# Side-chain changes in a minibinder for a Clostridia YlxR family protein

The target is a YlxR family protein from Clostridia.

Target sequence: MPRKVPQRMCVTCRTMKSKRELIRIVLSQDGSVMLDATGKKPGRGAYVCRSRTCIAQAVRAHRLDKGLKTAVGADVIDQLIKEMEALPEHDPTDTDNEEDTGSGR

Starting binder: HLSLEELVEIAEDQSLFFTSFVGDLINSGEFSEETQKRVEKKFKEALKFFDEVLKKLEEAGDEELKEYIQDHKDAIEELKDFYKMAAQ

Structure prediction before any mutation:
Amino acid sequence: MPRKVPQRMCVTCRTMKSKRELIRIVLSQDGSVMLDATGKKPGRGAYVCRSRTCIAQAVRAHRLDKGLKTAVGADVIDQLIKEMEALPEHDPTDTDNEEDTGSGR
Amino acid sequence: HLSLEELVEIAEDQSLFFTSFVGDLINSGEFSEETQKRVEKKFKEALKFFDEVLKKLEEAGDEELKEYIQDHKDAIEELKDFYKMAAQ
């Protein structure tokens, strides 16, 4: 039987997805907000879909503020998007062209 | 007498059931004290089972399955904490 991988909830759209389909955002010990590329940074994080829209709305609607228990300013949006886009792609036809992720809901 | 494979499948199903259950509660805004107590009770029961399965996987030396089941345990812990935060 195929494995039923564990899922996390995107704080923006509140959809359950695998960790590979999400990014984890953490509050570092020095108070900076950053992307956790490996998922291994200590402490509590928040998960967001790997999309510009979900990242921007997570900040603008204060969903990260609640998840990280800190004020998160809109100036972090560009930083997080750049960090997400620097991650290796695992499939060139994967998310932005498929209707199962960002296009229809 | 259940095999390790059967125990892993039960743990998978418990994790996915718990996350679906609590995810629905979050999306419907169901945060009554009665519901919070039910979430906590189900969480504790699942944790006890996960800890038993992790112990057996450790004894068997199966690091890949142990990390896999640990990831499921982490998933239910994180969603339960998110539920508690959203409730207050």

Every structure and every change in binding described here is predicted, not measured.

## Helix 3 and the target's Arg8

Following E78K and L79V, the complex is predicted to be far less stable than with the parent, the best design so far. Binder Glu78 originally forms a salt bridge with target Arg8, and Leu79 rests on target Met9. The mutant has no reliable pose, plausibly because lysine puts a positive charge beside arginine, though the smaller valine may also matter.

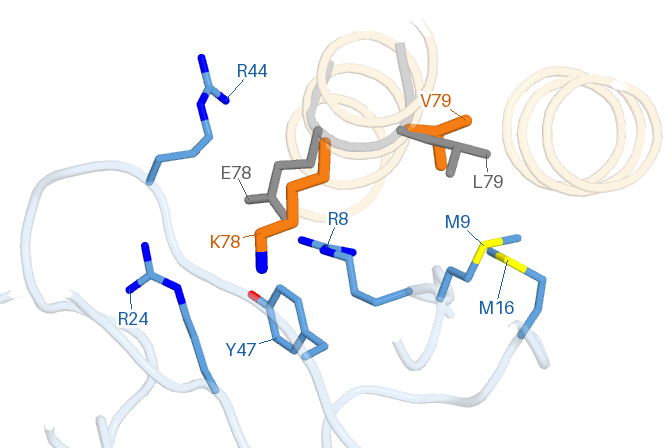
E78K and L79V overlaid on the parent's pose near target Arg8 and Met9, with old side chains gray, new ones orange and target residues blue. Each close-up shows one of several predicted models, with close polar atoms joined by dashes; some don't hold up in repeat predictions, and the text doesn't count them.

The Y68W and D71Y changes greatly hurt predicted binding. In the parent, Tyr68 contacts target Arg3 and the Lys4 backbone, while Asp71 bridges to target Arg8 and Lys19. The mutant's placement is uncertain, but a neutral tyrosine cannot replace those salt bridges.

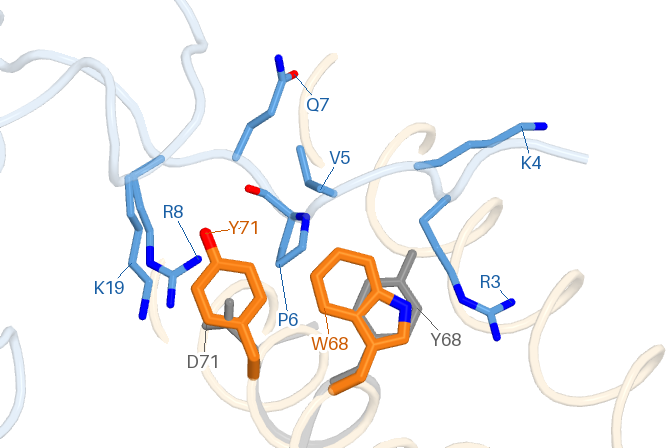
Y68W and D71Y overlaid on the parent's pose near target Arg3, Arg8 and Lys19.

## The target's N-terminal segment and Arg14

L16Q with H72M is computed to be unfavorable for binding. Binder Gln16 keeps leucine's contact with target Lys4 and adds a hydrogen bond. Met72, however, loses histidine's hold on the target's Lys4 backbone and Pro6, which probably outweighs that gain.

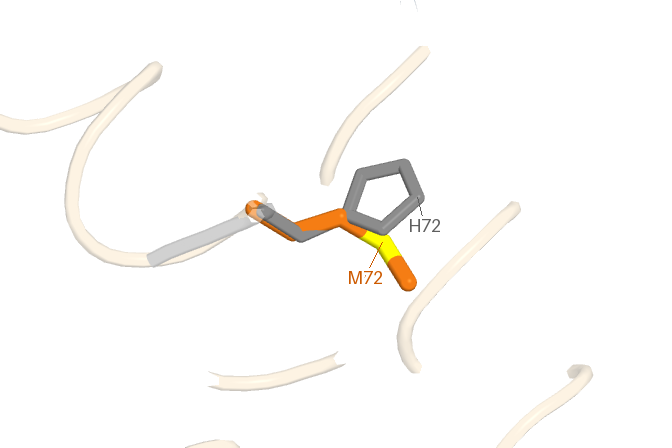
H72M, with the parent overlaid on the mutant's pose and no target residue near enough to draw.

The N27D and D74E variant will presumably bind much more weakly than the parent. Binder Asn27 hydrogen-bonds to the backbone of target Arg14, whereas Asp74 only grazes target Arg8. No dependable pose emerges, perhaps because aspartate lacks asparagine's hydrogen-bond donor.

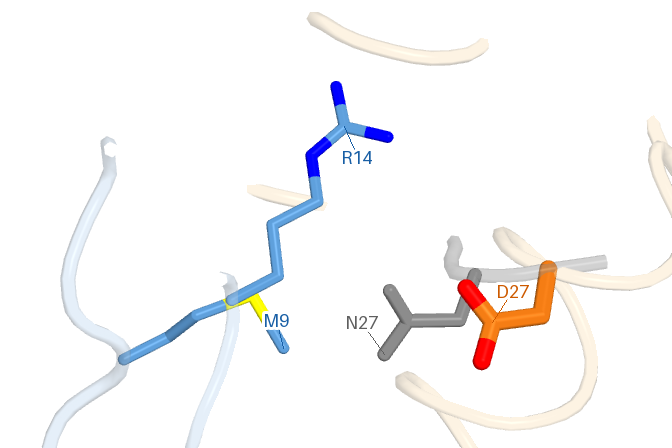
N27D overlaid on the parent's pose beside target Met9 and Arg14.

In simulations of the complex, the E64K and Y68L variant is predicted to bind more favorably than the parent, and so replaces it. Binder position 64 makes no lasting contact before or after. Leu68 stays against target Arg3 but gives up tyrosine's hydrogen bond to the Lys4 backbone, while binder Glu5 and Glu12 gain salt bridges to Arg3. The smaller leucine may let that arginine settle near the glutamates, though neither change is tested alone.

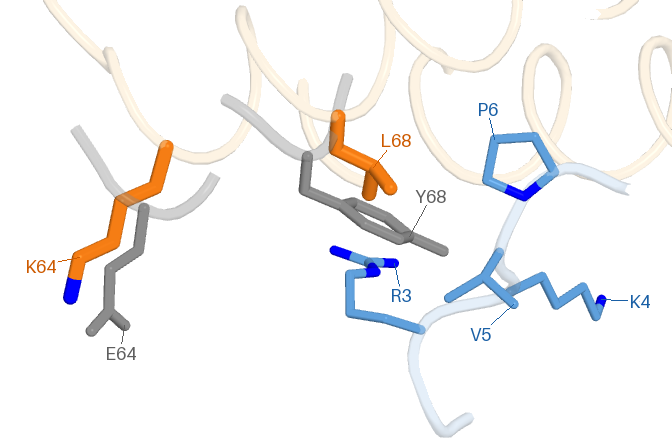
Y68L and E64K with target Arg3 through Pro6.

Here's the takeaway for E5W with D13S: predicted binding deteriorates. Binder Trp5 loses glutamate's salt bridge to target Arg3 and finds no steady substitute. Ser13 offers target Lys4 a hydrogen bond in place of aspartate's salt bridge. This basic segment seems to prefer charged partners.

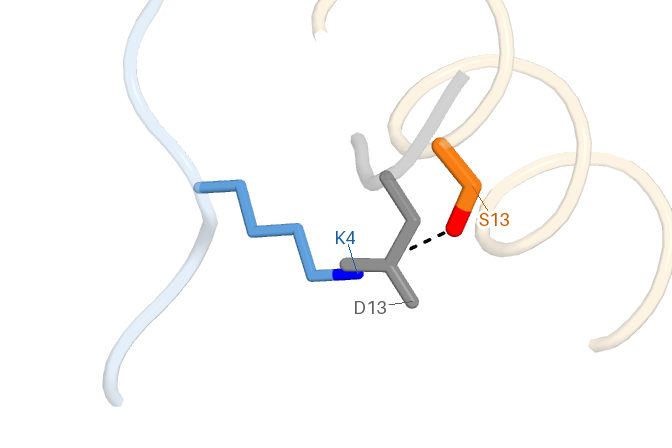
D13S beside target Lys4.

Following E12R and M85L, the modelled complex is far less stable. The parent's Glu12 pairs with target Arg3 and hydrogen-bonds to the Lys4 backbone, while Met85 lies on target Lys66 and Gly67. The mutant cannot be placed reliably, and repulsion between the new arginine and the basic segment is one likely cause.

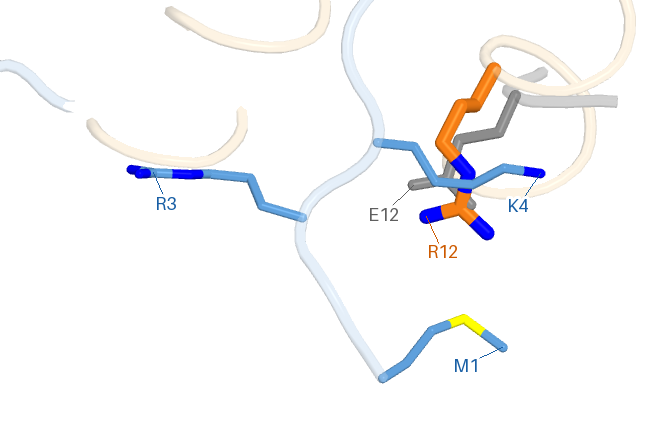
E12R with target Met1, Arg3 and Lys4.

## Helix 3 along the target's Pro6 and Arg8

The D71Y and E78Q changes sharply hurt computed binding. They remove the binder's acids that flank target Arg8, along with the salt bridge to target Lys19. No trustworthy pose results, which suggests that polar but uncharged groups are not enough here.

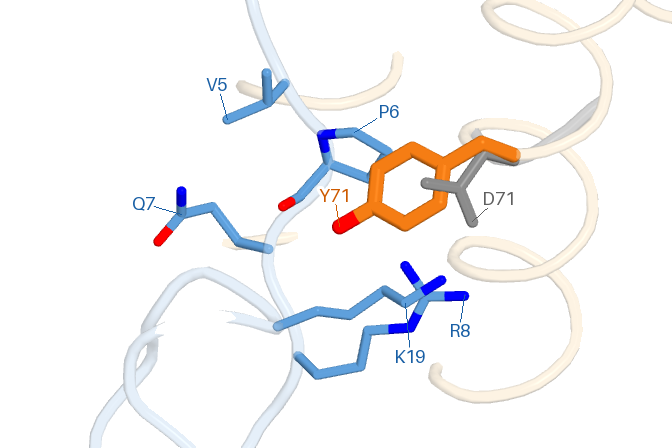
D71Y overlaid on the parent's pose near target Pro6, Arg8 and Lys19.

H72V with E78Y is predicted to be highly unfavorable for binding. The parent's His72 lies against target Val5 and Pro6 and hydrogen-bonds to the Lys4 backbone. The new contacts are uncertain, but valine's side chain cannot make that bond, and tyrosine lacks the charge that Glu78 offers target Arg8.

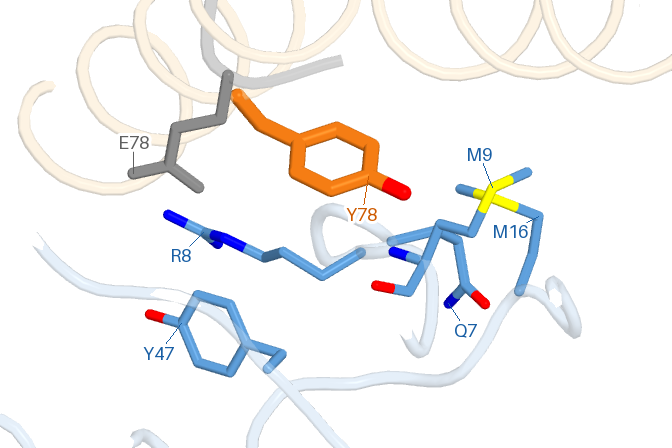
E78Y overlaid on the parent's pose near target Arg8, Met9 and Tyr47.

## The end of helix 3 and the target's Lys66

The F82Y and M85V variant is expected to bind more strongly than the parent, and both changes are carried forward. Binder Tyr82 keeps phenylalanine's contacts with target Met9 and Val11 and also reaches Gly67. Val85 touches target Lys66 and Lys69, where methionine touched Lys66 and Gly67. The pair may fit this surface better, with the longer aromatic side chain covering the glycine that methionine leaves.

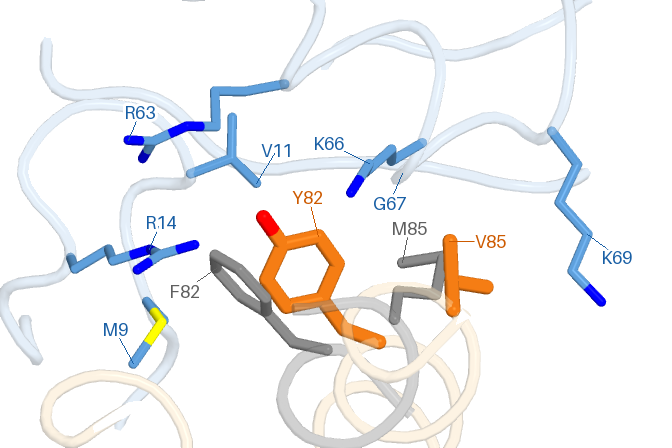
F82Y and M85V with target Met9, Val11, Lys66, Gly67 and Lys69.

In simulations, the H72L and V85Y variant is predicted to bind far less favorably than this new parent. It has no convincing pose. Leucine cannot reproduce the hydrogen bond from binder His72 to the target's Lys4 backbone, and tyrosine may be too bulky for valine's place against target Lys66 and Lys69.

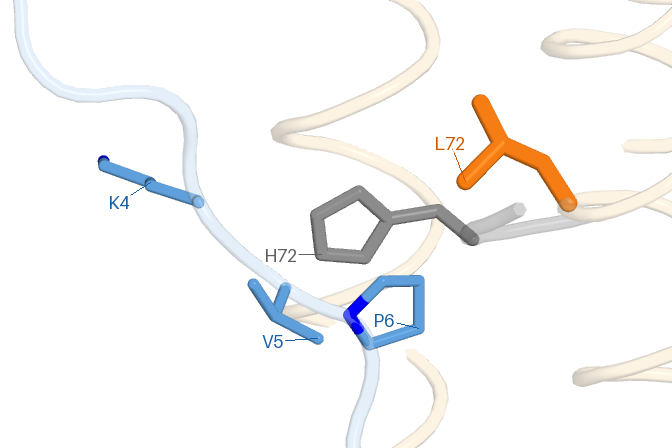
H72L with target Lys4, Val5 and Pro6.

## The acids facing the target's Lys4, Arg8 and Lys19

The takeaway for D13F with D71Y is that predicted binding deteriorates greatly. The parent's Asp13 pairs with target Lys4, and its Asp71 with target Arg8 and Lys19. The mutant's pose is unresolved, so lost charge and added bulk are both possible causes.

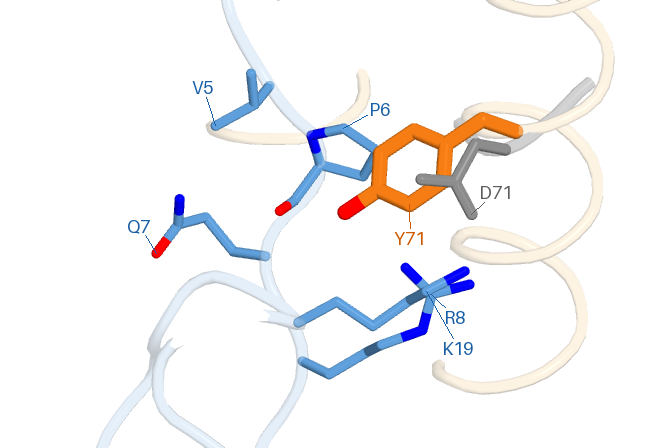
D71Y overlaid on the parent's pose beside target Val5 through Arg8 and Lys19.

Following D71S and E78Q, the complex is computed to be much less stable. The binder again lacks the acids that pair with target Arg8 and Lys19, and again has no reliable placement. Alongside E78Q, both small serine and large tyrosine fare badly, pointing to lost charge more than crowding.

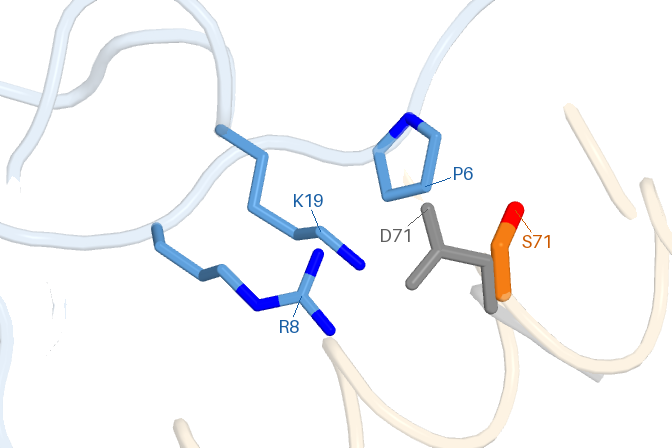
D71S overlaid on the parent's pose near target Pro6, Arg8 and Lys19.

## Helices 1 and 3 around the target's Arg8, Met9 and Arg14

The G23A and V85E changes severely hurt modelled binding. Binder Gly23 only brushes target Met9, and Ala23 makes no lasting contact. Glu85 trades valine's packing on target Lys66 and Lys69 for salt bridges to Arg14 and Lys66, but the binder sits differently. New salt bridges in another pose need not mean a better predicted interface.

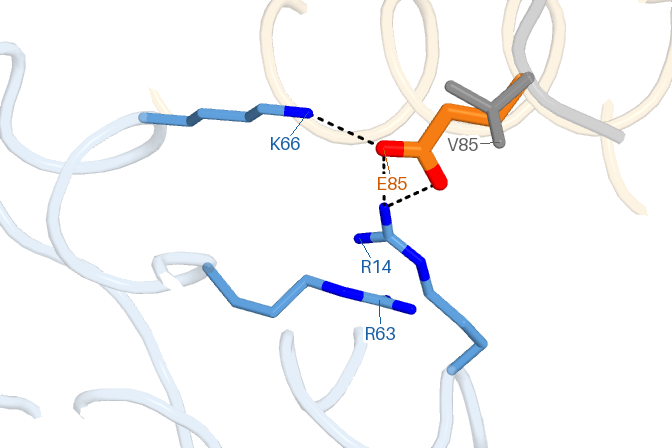
V85E near target Arg14, Arg63 and Lys66, with the parent overlaid on the mutant's pose.

A75S with A86L is predicted to be favorable for binding, and this mutant becomes the parent. Binder Ser75 rests on target Arg8, as alanine did. Leu86 keeps a marginal contact with target Lys66 and just reaches Arg14. These contacts do not explain the gain.

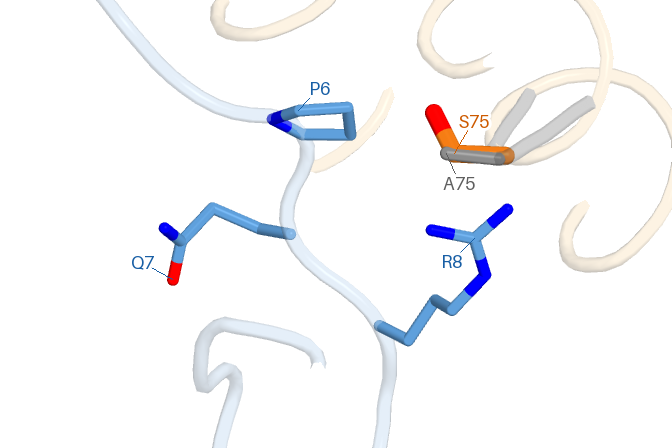
A75S with target Pro6, Gln7 and Arg8.

The G23I and S75N variant is expected to show much weaker binding than the parent. Binder Ile23 now presses on target Met9 and Met16. Asn75 keeps serine's contact with target Arg8, adding Pro6 and a hydrogen bond to the Gln7 backbone. Elsewhere, binder Glu12 gains a bond to the target's Lys4 backbone, and binder Leu65 leaves target Arg3. The contacts give no clear reason for so large a drop, though bigger side chains may strain the fit.

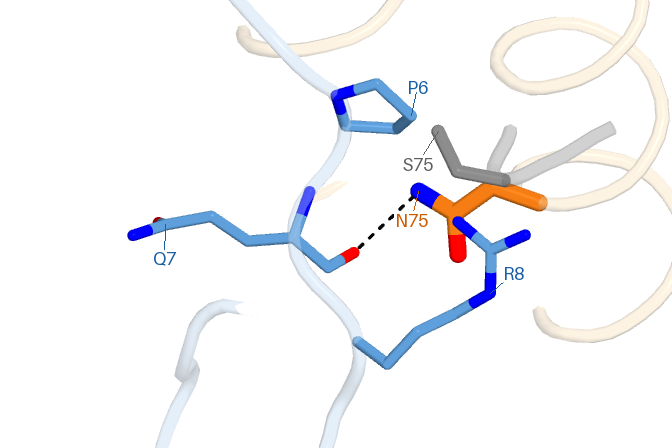
S75N with target Pro6, Gln7 and Arg8.

## Helix 3 between the target's Arg3 and Lys19

In simulations, the L68V and D71S variant is computed to bind far less favorably than the parent. No dependable pose is found. Valine may fall short of target Arg3, which binder Leu68 touches, and serine cannot keep Asp71's salt bridges to target Arg8 and Lys19.

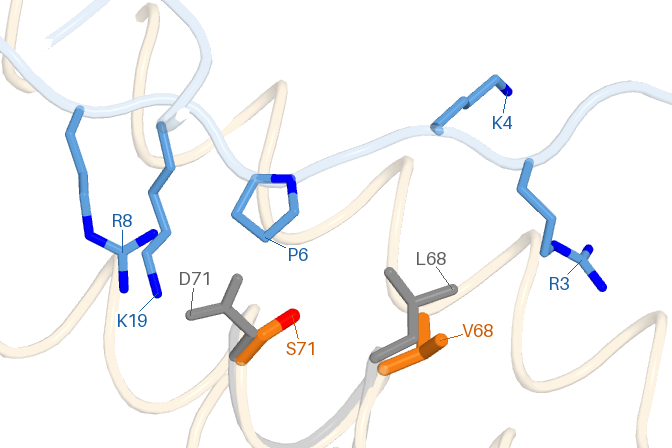
L68V and D71S overlaid on the parent's pose near target Arg3, Arg8 and Lys19.

## The whole interface

The best design carries E64K, Y68L, A75S, F82Y, M85V and A86L, and is predicted to bind far better than the starting binder.

Final binder: HLSLEELVEIAEDQSLFFTSFVGDLINSGEFSEETQKRVEKKFKEALKFFDEVLKKLEEAGDEKLKELIQDHKDSIEELKDYYKVLAQ

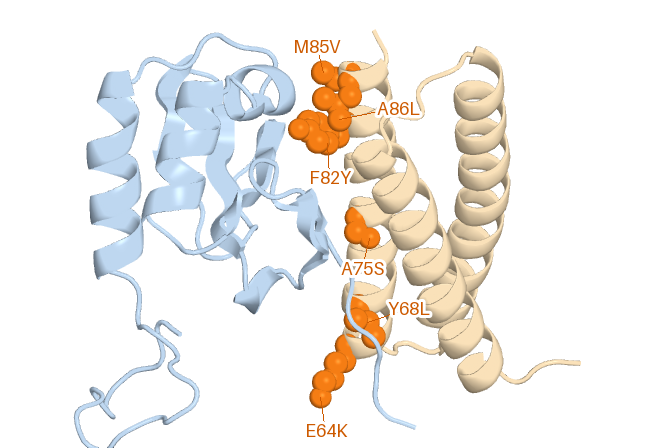
The final complex, with the target pale blue, the binder pale orange and side chains that differ from the start as orange spheres.

The predictions favor acidic binder residues opposite the target's basic ones: Glu5 and Glu12 for Arg3, Asp13 for Lys4, Asp71 for Arg8 and Lys19, and Glu78 for Arg8. They also favor keeping the binder's His72 and Asn27, which hydrogen-bond to the target's backbone. For packing, the preferred binder has leucine at 68, a small residue at 75, tyrosine at 82 and valine at 85, while its Leu16, Thr19 and Ile26 lie against target Lys4, Met16 and Met9, respectively.

The predictions argue against neutralizing or reversing those acids, replacing His72 with a hydrophobic residue, enlarging Gly23, or putting tyrosine or glutamate at 85. Because every mutant carries two changes, each single-position preference remains an inference.